The target is a DUF3617 domain-containing protein from an unclassified Sphingomonas.

Target sequence: MPRVPLFAALALPLAACGSGGPTVTATNASMAEVATKVADASAGGDMISPGRWEGTMTMHHMQMPDMDKVPPAARAQLERRMGAARPFVSCVTEEEIKAQHGFFTGEDADNKSCRYDHFTMAGGKIDAAMKCTMPTGAMTTAMTGTYSPDAYHMDMASKTEGNAAIGGMSISIDARRAGACRGTPDEH

Starting binder: SVEKLKQKAPYNALPIKAYYPVEILIEQGVDKEFVREVIRKLIDQYPGYGKEVKEEFEELEKKL

Predicted structure:
């Protein structure tokens, strides 16, 4: 009577969940390399669908080194208004999804000042960290989130060393696809 | 303008959110030289976000 180990069966259920989507994995990678990989993966159609996207951006934390130099009335306005969720509407085109810039990867793939320590997109999840260097200092950005054809959520945090106006910032973005691009600010 | 930056969320979200403090400082009539210094620091602070972000901050500087 064969006693087949059941341990191999435990791996199959985990592999079956959400494994049909595109996968991107990169470490110590240029912005161009990541943009290319994301564009190639986006051609598979399991990421963001084209259309009218409606969302909000919320700031959870902002550090300004020179906040004590801001007059009290203006400081109160900053504190009151910075935390408010801010709506946005945009048109996401099929061309933009397929383009080298990618929806999630930044706008300038030729940028030599920045590199990803890691970038992963798998199973509807994004996890990335980028470091940029410049003569005046360095910036790190962390991004984690979830996505589907009709919705995404992103948490982003940055820290800037050196001579910076904003030394730290954390934000969240919640968005969903609400229809066709007609009536968006960026519609032609 | 900021509206162009918004069309490319989420990757523009950080510079978009950095833009709003500057607008508030301008609206509140904060010292122009202080605001100009903030803008110039921000232009140098976001090198991974391309020239459109730089241009938007330069447009803010013109409003001083």
């Amino acid at each position: 009577m064969p006693r087949v180990p059941l341990f191999a069966a435990l791996a199959l259920p985990l592999a079956a969940c959400g494994s049909g989507g595109p996968t991107v994995t990169a470490t110590n990678a240029s912005m161009a390399e990541v943009a290319t990989k994301v564009a190639d993966a986006s051609a598979g159609g399991d990421m963001i669908s084209p259309g009218r996207w409606e969302g909000t951006m919320t700031m959870h934390h902002m550090q300004m080194p020179d906040m004590d130099k801001v007059p009290p009335a203006a400081r109160a306005q900053l504190e009151r208004r910075m935390g408010a969720a801010r709506p946005f509407v945009s048109c996401v085109t099929e061309e933009e999804i397929k383009a080298q810039h990618g929806f999630f990867t930044g706008e300038d793939a030729d940028n030599k000042s920045c590199r990803y320590d890691h970038f992963t997109m798998a199973g509807g999840k994004i996890d990335a960290a980028m470091k940029c260097t410049m003569p005046t200092g360095a910036m790190t950005t962390a991004m984690t989130g979830t996505y589907s054809p009709d919705a995404y959520h992103m948490d982003m945090a940055s820290k800037t060393e050196g001579n910076a106006a904003i030394g730290g910032m954390s934000i969240s973005i919640d968005a969903r696809r609400a229809g066709a691009c007609r009536g968006t600010p960026d519609e032609h | 303008s900021v509206e162009k930056l918004k069309q490319k969320a989420p990757y523009n979200a950080l510079p978009i959110k950095a833009y709003y403090p500057v607008e508030i400082l301008i609206e509140q009539g904060v010292d122009k030289e202080f605001v100009r210094e903030v803008i110039r620091k921000l232009i140098d602070q976001y090198p991974g976000y391309g020239k459109e972000v730089k241009e938007e901050f330069e447009e803010l500087e013109k409003k001083l």

All structures and binding outcomes here are computed, and none comes from an experiment.

Round 1 tries A13V, A18L, P21L and I24T, and computed binding holds level. Binder Val13, Leu18 and Leu21, all in helix 2, add hydrophobic contact with target residues including Met156, Ile166 and Leu78, while Thr24 keeps the isoleucine's partners. The extra contact brings no net gain, and the starting design remains the running best.

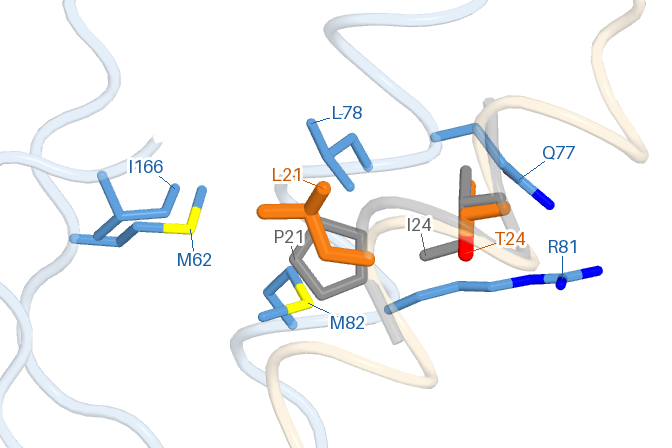
I24T and P21L near target Met62, Leu78, Arg81 and Met82, with old side chains gray, new ones orange and target residues blue. Only one of the repeated predictions is pictured each time, with dashes for its possible hydrogen bonds; the text counts only contacts that most of the models share.

Round 2 makes V30M, and computed binding goes down. In the loop after helix 2, the binder's valine rests on target Pro71. Methionine also reaches Val70, but the binder shifts and loses contacts with target Phe104, Gly106 and Ile173, suggesting that the longer side chain disturbs the fit elsewhere.

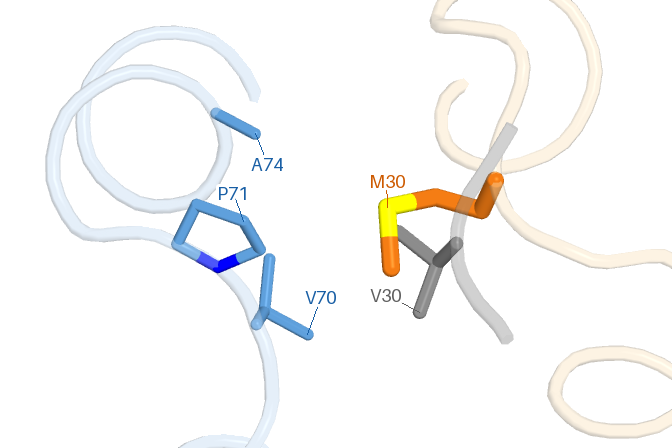
V30M beside target Val70, Pro71 and Ala74.

With L25I and E52L in round 3, computed binding falls sharply. Binder Leu25 lies against target Val70, and Glu52 in helix 4 sits near the like-charged target Glu107. Removing that repulsion looks helpful, but the variant cannot be placed reliably on the target, so contacts cannot show which mutation is responsible.

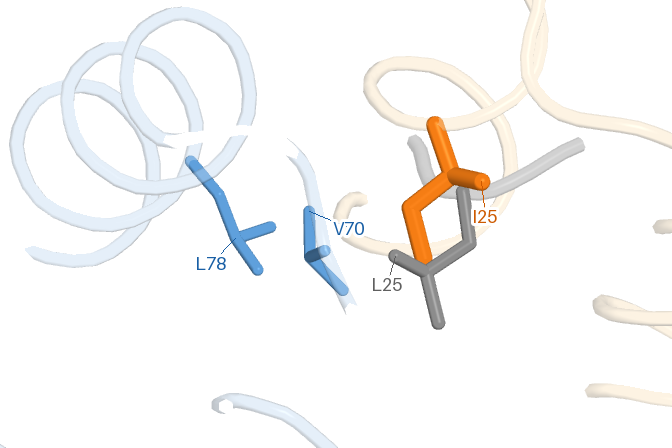
L25I with target Val70 and Leu78.

Round 4 pairs I24M with E27D, and computed binding goes far down. Binder Met24 trades target Gln77 for Met82, and the shorter Asp27 keeps the salt bridge to target Arg81. The start of helix 2 loses touch with target Gly106, Met169 and Ile173, though these modest changes hardly explain so large a drop.

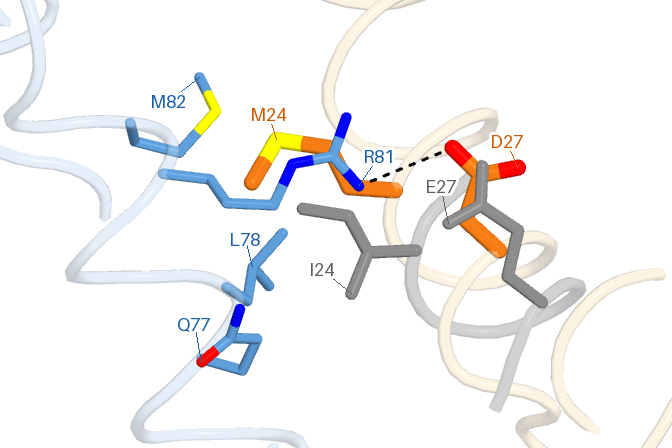
I24M and E27D among target Gln77, Leu78, Arg81 and Met82.

Q7D, F34N, P47L and Y49R come in round 5, and computed binding declines. In helix 3, binder Asn34 keeps target Lys69 but loses Asp66 and Val70, and Leu47 lacks the proline's backbone hydrogen bond to target Asn111. Binder Asp7 and Arg49 only graze the target. The whole binder moves, and no single mutation can be blamed.

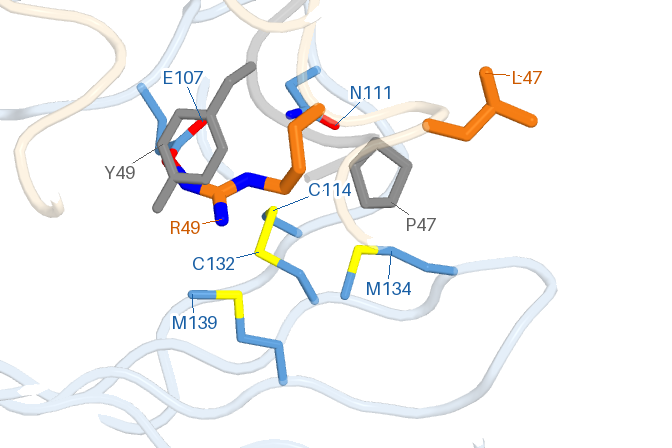
Y49R and P47L near target Asn111, Met134 and Met139, with the old binder laid onto the new pose.

Round 6 tests P47S alone, and computed binding goes up. Serine gives up the proline's contacts with target Asn111 and Ser113 and just brushes Met134. Elsewhere, binder Asp44 reaches target Met134, Tyr11 meets Met31, and Lys17 hydrogen bonds to the backbone of Ala84. A small residue without proline's rigid ring may let helix 3 settle better. P47S enters the running best.

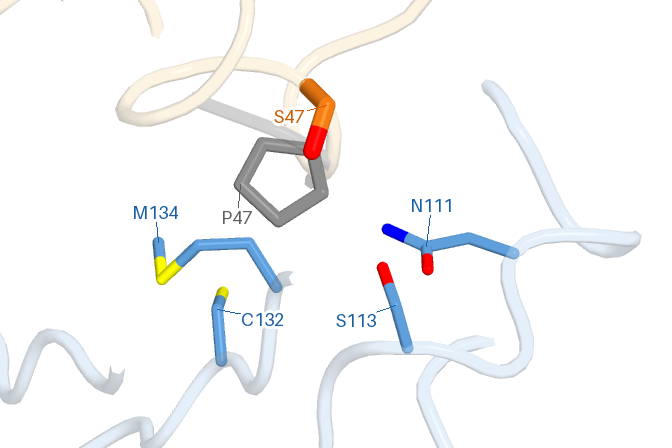
P47S near target Asn111, Ser113 and Met134.

In round 7, K8H, L14I, L25W and Y46L send computed binding steeply down. Binder Lys8, in the first loop, has a salt bridge to target Glu107, whereas His8 lodges among target Trp53, Phe88, Phe103 and Tyr152 as the binder shifts. Binder Ile14 loses target Thr141 and Met156, Trp25 exchanges Leu78 for Met67, and Leu46 lets go of Met139. The histidine's new contacts apparently cannot offset the rest.

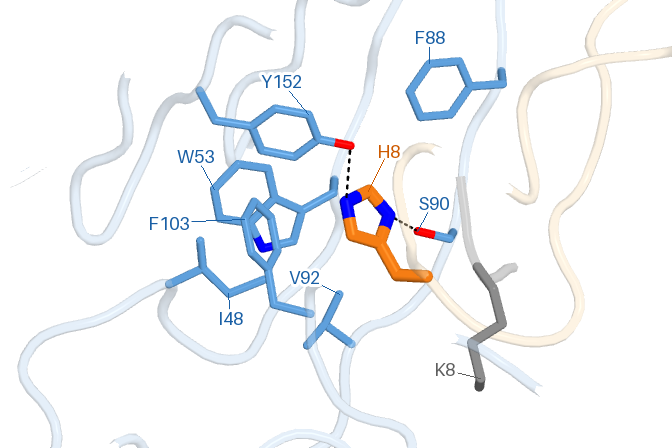
K8H among target Trp53, Phe88, Ser90, Phe103 and Tyr152.

Round 8 brings V2L and P21A, and computed binding rises. Binder position 2 makes no lasting contact either way. Ala21 stays against target Met82 while releasing Met62, and binder Lys17 now engages Met82 and sits clear of the like-charged Arg86. Alanine suits a helix better than proline, a plausible cause, although the mutations are not tested separately. Both are carried forward.

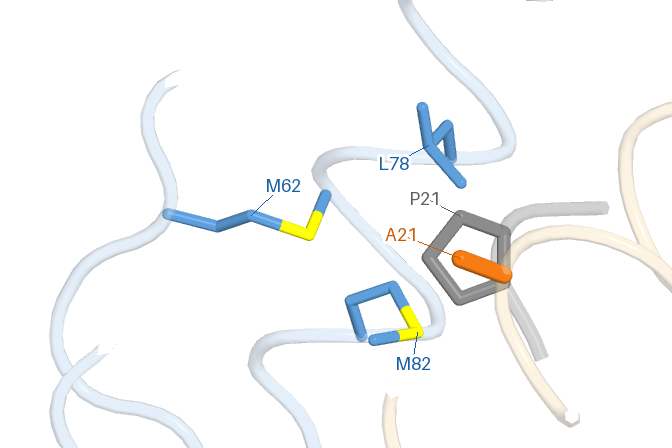
P21A with target Met62, Leu78 and Met82.

Computed binding goes down in round 9, which combines P10L, L14E, Y20W and A21D. Binder Leu10 and Trp20 add contact with target Met154 and Met57, respectively. Glu14 hydrogen bonds to target Ser158 but abandons Thr141, Met156 and Ile171, and Asp21 lands against Met62 and Leu78. Placing carboxylates on this greasy surface probably costs more than the additions return.

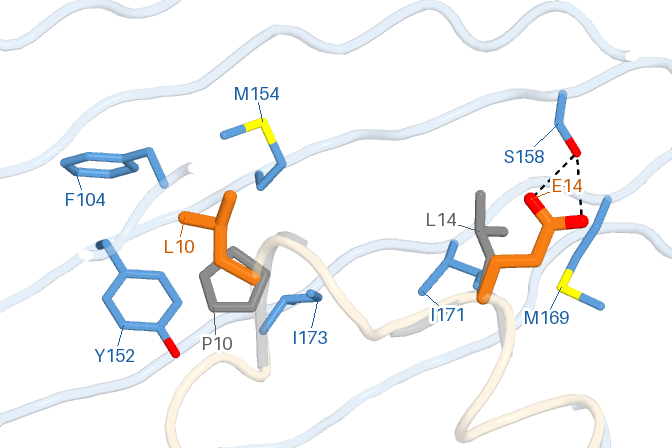
P10L and L14E near target Tyr152, Met154, Ser158, Met169 and Ile171.

Round 10 introduces R36K and G48F, leaving computed binding about the same. Binder position 36 stays off the interface. Phe48 retains the glycine's backbone hydrogen bond to target Asn111 and covers Cys114, Cys132, Met134 and Met139, sulfur-rich partners that suit an aromatic ring. Losing the binder's Lys8 salt bridge to Glu107 and its contacts with Met130 may cancel the benefit. Neither mutation is kept from this round.

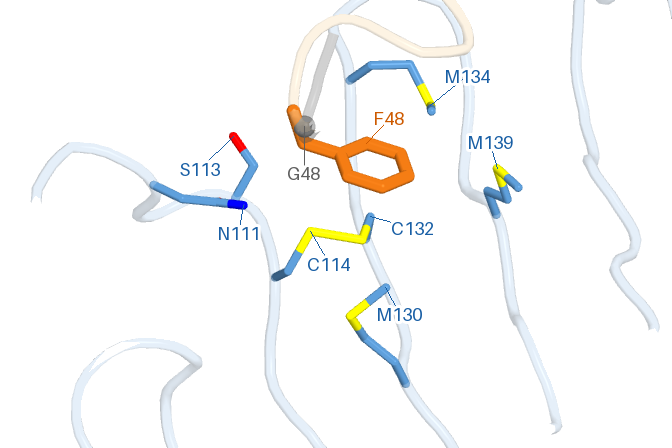
G48F beside target Asn111, Cys114, Cys132, Met134 and Met139.

Round 11 combines K8L, A9L, A21R and L42K, and computed binding plunges. No dependable complex emerges, so only the old contacts offer clues. Leucine cannot replace binder Lys8's salt bridge to target Glu107, and Leu9 adds bulk by target Phe88. Arg21 and Lys42 put charges where nonpolar binder residues meet target Met82, Ala165 and Ile166.

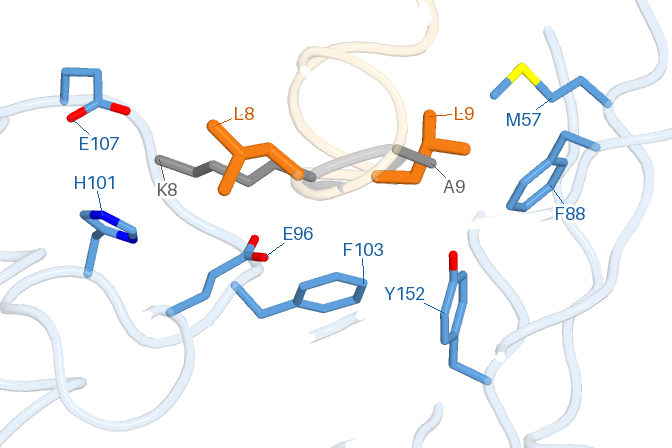
K8L and A9L near target Phe88, Glu96 and Glu107, with the variant laid onto the earlier design's pose.

For Q7A and K17L in round 12, computed binding is essentially unchanged. Binder position 7 only skims the target with either residue. Leu17 keeps target Met57, Met82 and Ile171 but loses Met59, Met169 and the lysine's hydrogen bond to the Met82 backbone. The lysine's charge therefore seems dispensable.

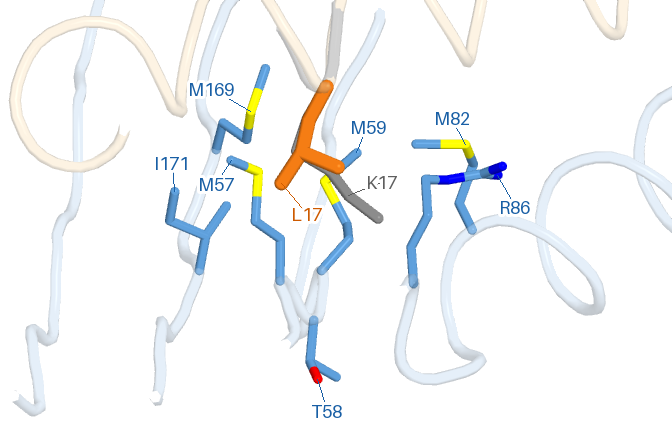
K17L among target Met57, Met59, Met82, Met169 and Ile171.

Round 13 makes A9I, N12Y, K17M and G48F, and computed binding goes up. Binder Ile9 extends beyond target Phe88 to Met57 and Ile173, and its backbone hydrogen bonds to Tyr152. Tyr12 only brushes target Glu107. Long, uncharged Met17 spreads across target Met57, Thr58, Met59, Met82, Arg86 and Ile171, while Phe48 again covers the cysteine and methionine patch. Broader hydrophobic coverage is the likely reason, but no mutation earns sole credit, and G48F brought no net gain in round 10. All four join the running best.

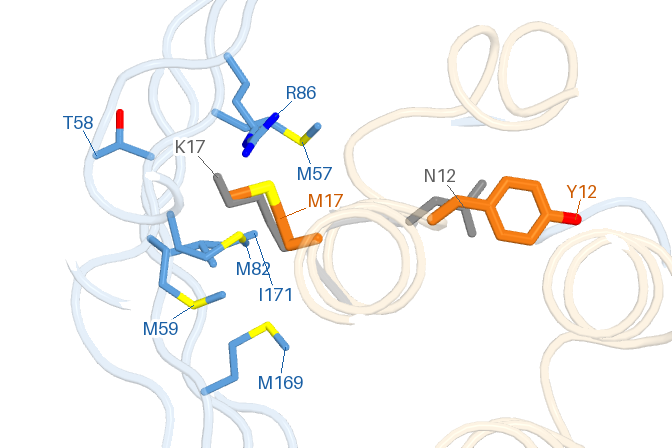
K17M and N12Y, shown with target Met57, Met59, Met82, Arg86 and Ile171.

K6R and E27A, in round 14, barely move computed binding. Binder position 6 hydrogen bonds to target Ser90 through its backbone, which arginine preserves. Ala27 gives up the salt bridge to target Arg81, suggesting that this ion pair contributes little. The running best stands.

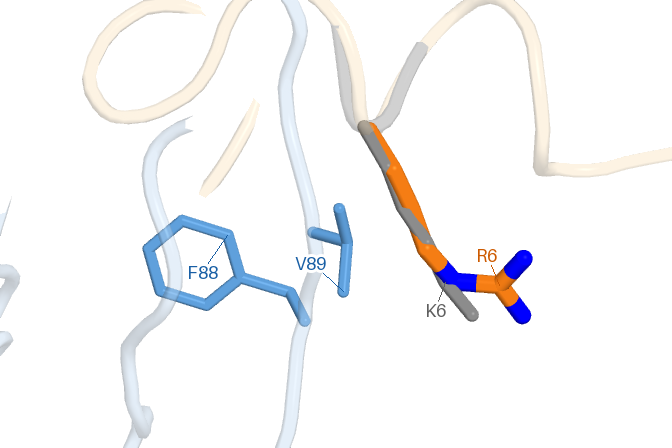
K6R beside target Phe88 and Val89.

Round 15 tries L14I by itself, and computed binding stays flat. Binder Ile14 keeps target Met169 and Ile171 and swaps Met156 for Met139. This site appears to accept either aliphatic shape, which hints that the drop in round 7 owes more to the other mutations. Leucine stays.

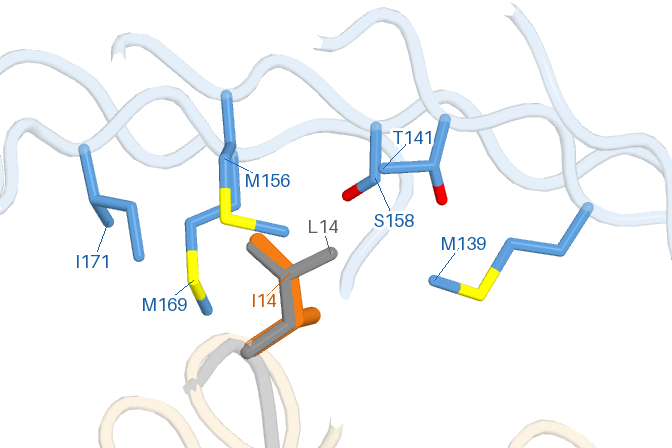
L14I among target Met139, Met156, Met169 and Ile171.

In round 16, F34A leaves computed binding much as it was. The binder's phenylalanine lies against target Asp66, Lys69 and Val70, and alanine loses them all, while binder Val38 picks up target Met64. The ring seems to add little on this partly charged surface, and the mutation is not kept.

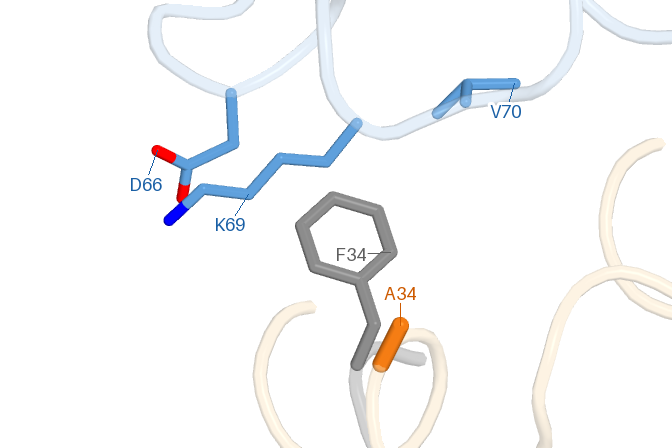
F34A near target Asp66, Lys69 and Val70.

The best design overall comes from round 13 and carries V2L, A9I, N12Y, K17M, P21A, P47S and G48F. Its computed binding is far above the starting design's, and its interface is predicted with confidence.

Final binder: SLEKLKQKIPYYALPIMAYYAVEILIEQGVDKEFVREVIRKLIDQYSFYGKEVKEEFEELEKKL

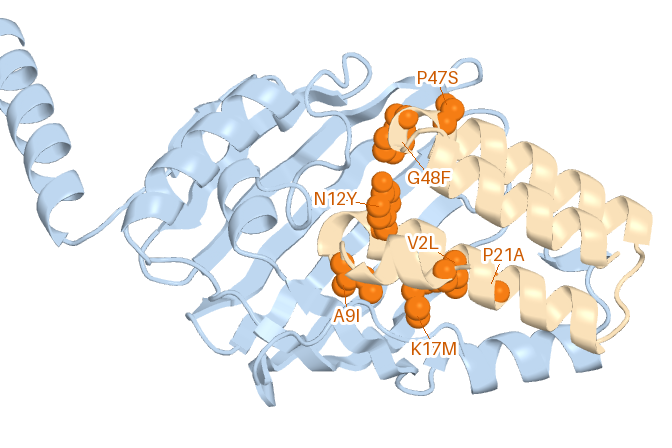
The whole final complex, with the target pale blue, the binder pale orange and side chains that differ from the start as orange spheres.

The predictions favor a binder that lays nonpolar side chains over this target's methionine-rich surface. The first loop and helix 2 carry much of the interface: binder Ile9 and Pro10 by target Phe88, Phe103 and Ile173, leucine or isoleucine at 14 against Met169 and Ile171, and Met17 and a small Ala21 against Met82. In helix 3, serine is favored over proline at 47, and Phe48 fits the target's Cys114, Cys132 and Met134 patch, though its own benefit is unproven. Binder Lys8, facing target Glu96 and Glu107, and Leu25, on target Val70, look worth keeping, since every variant that changes either loses much of its computed binding, always with other mutations present. Binder Gln45 supplies hydrogen bonds around target Thr160 but is untested, while Glu27 and Phe34 appear optional.

The predictions disfavor methionine at binder position 30 and, less certainly, charges at positions 14, 21 and 42. Added contacts alone do not reliably raise computed binding, particularly when the binder shifts to make them.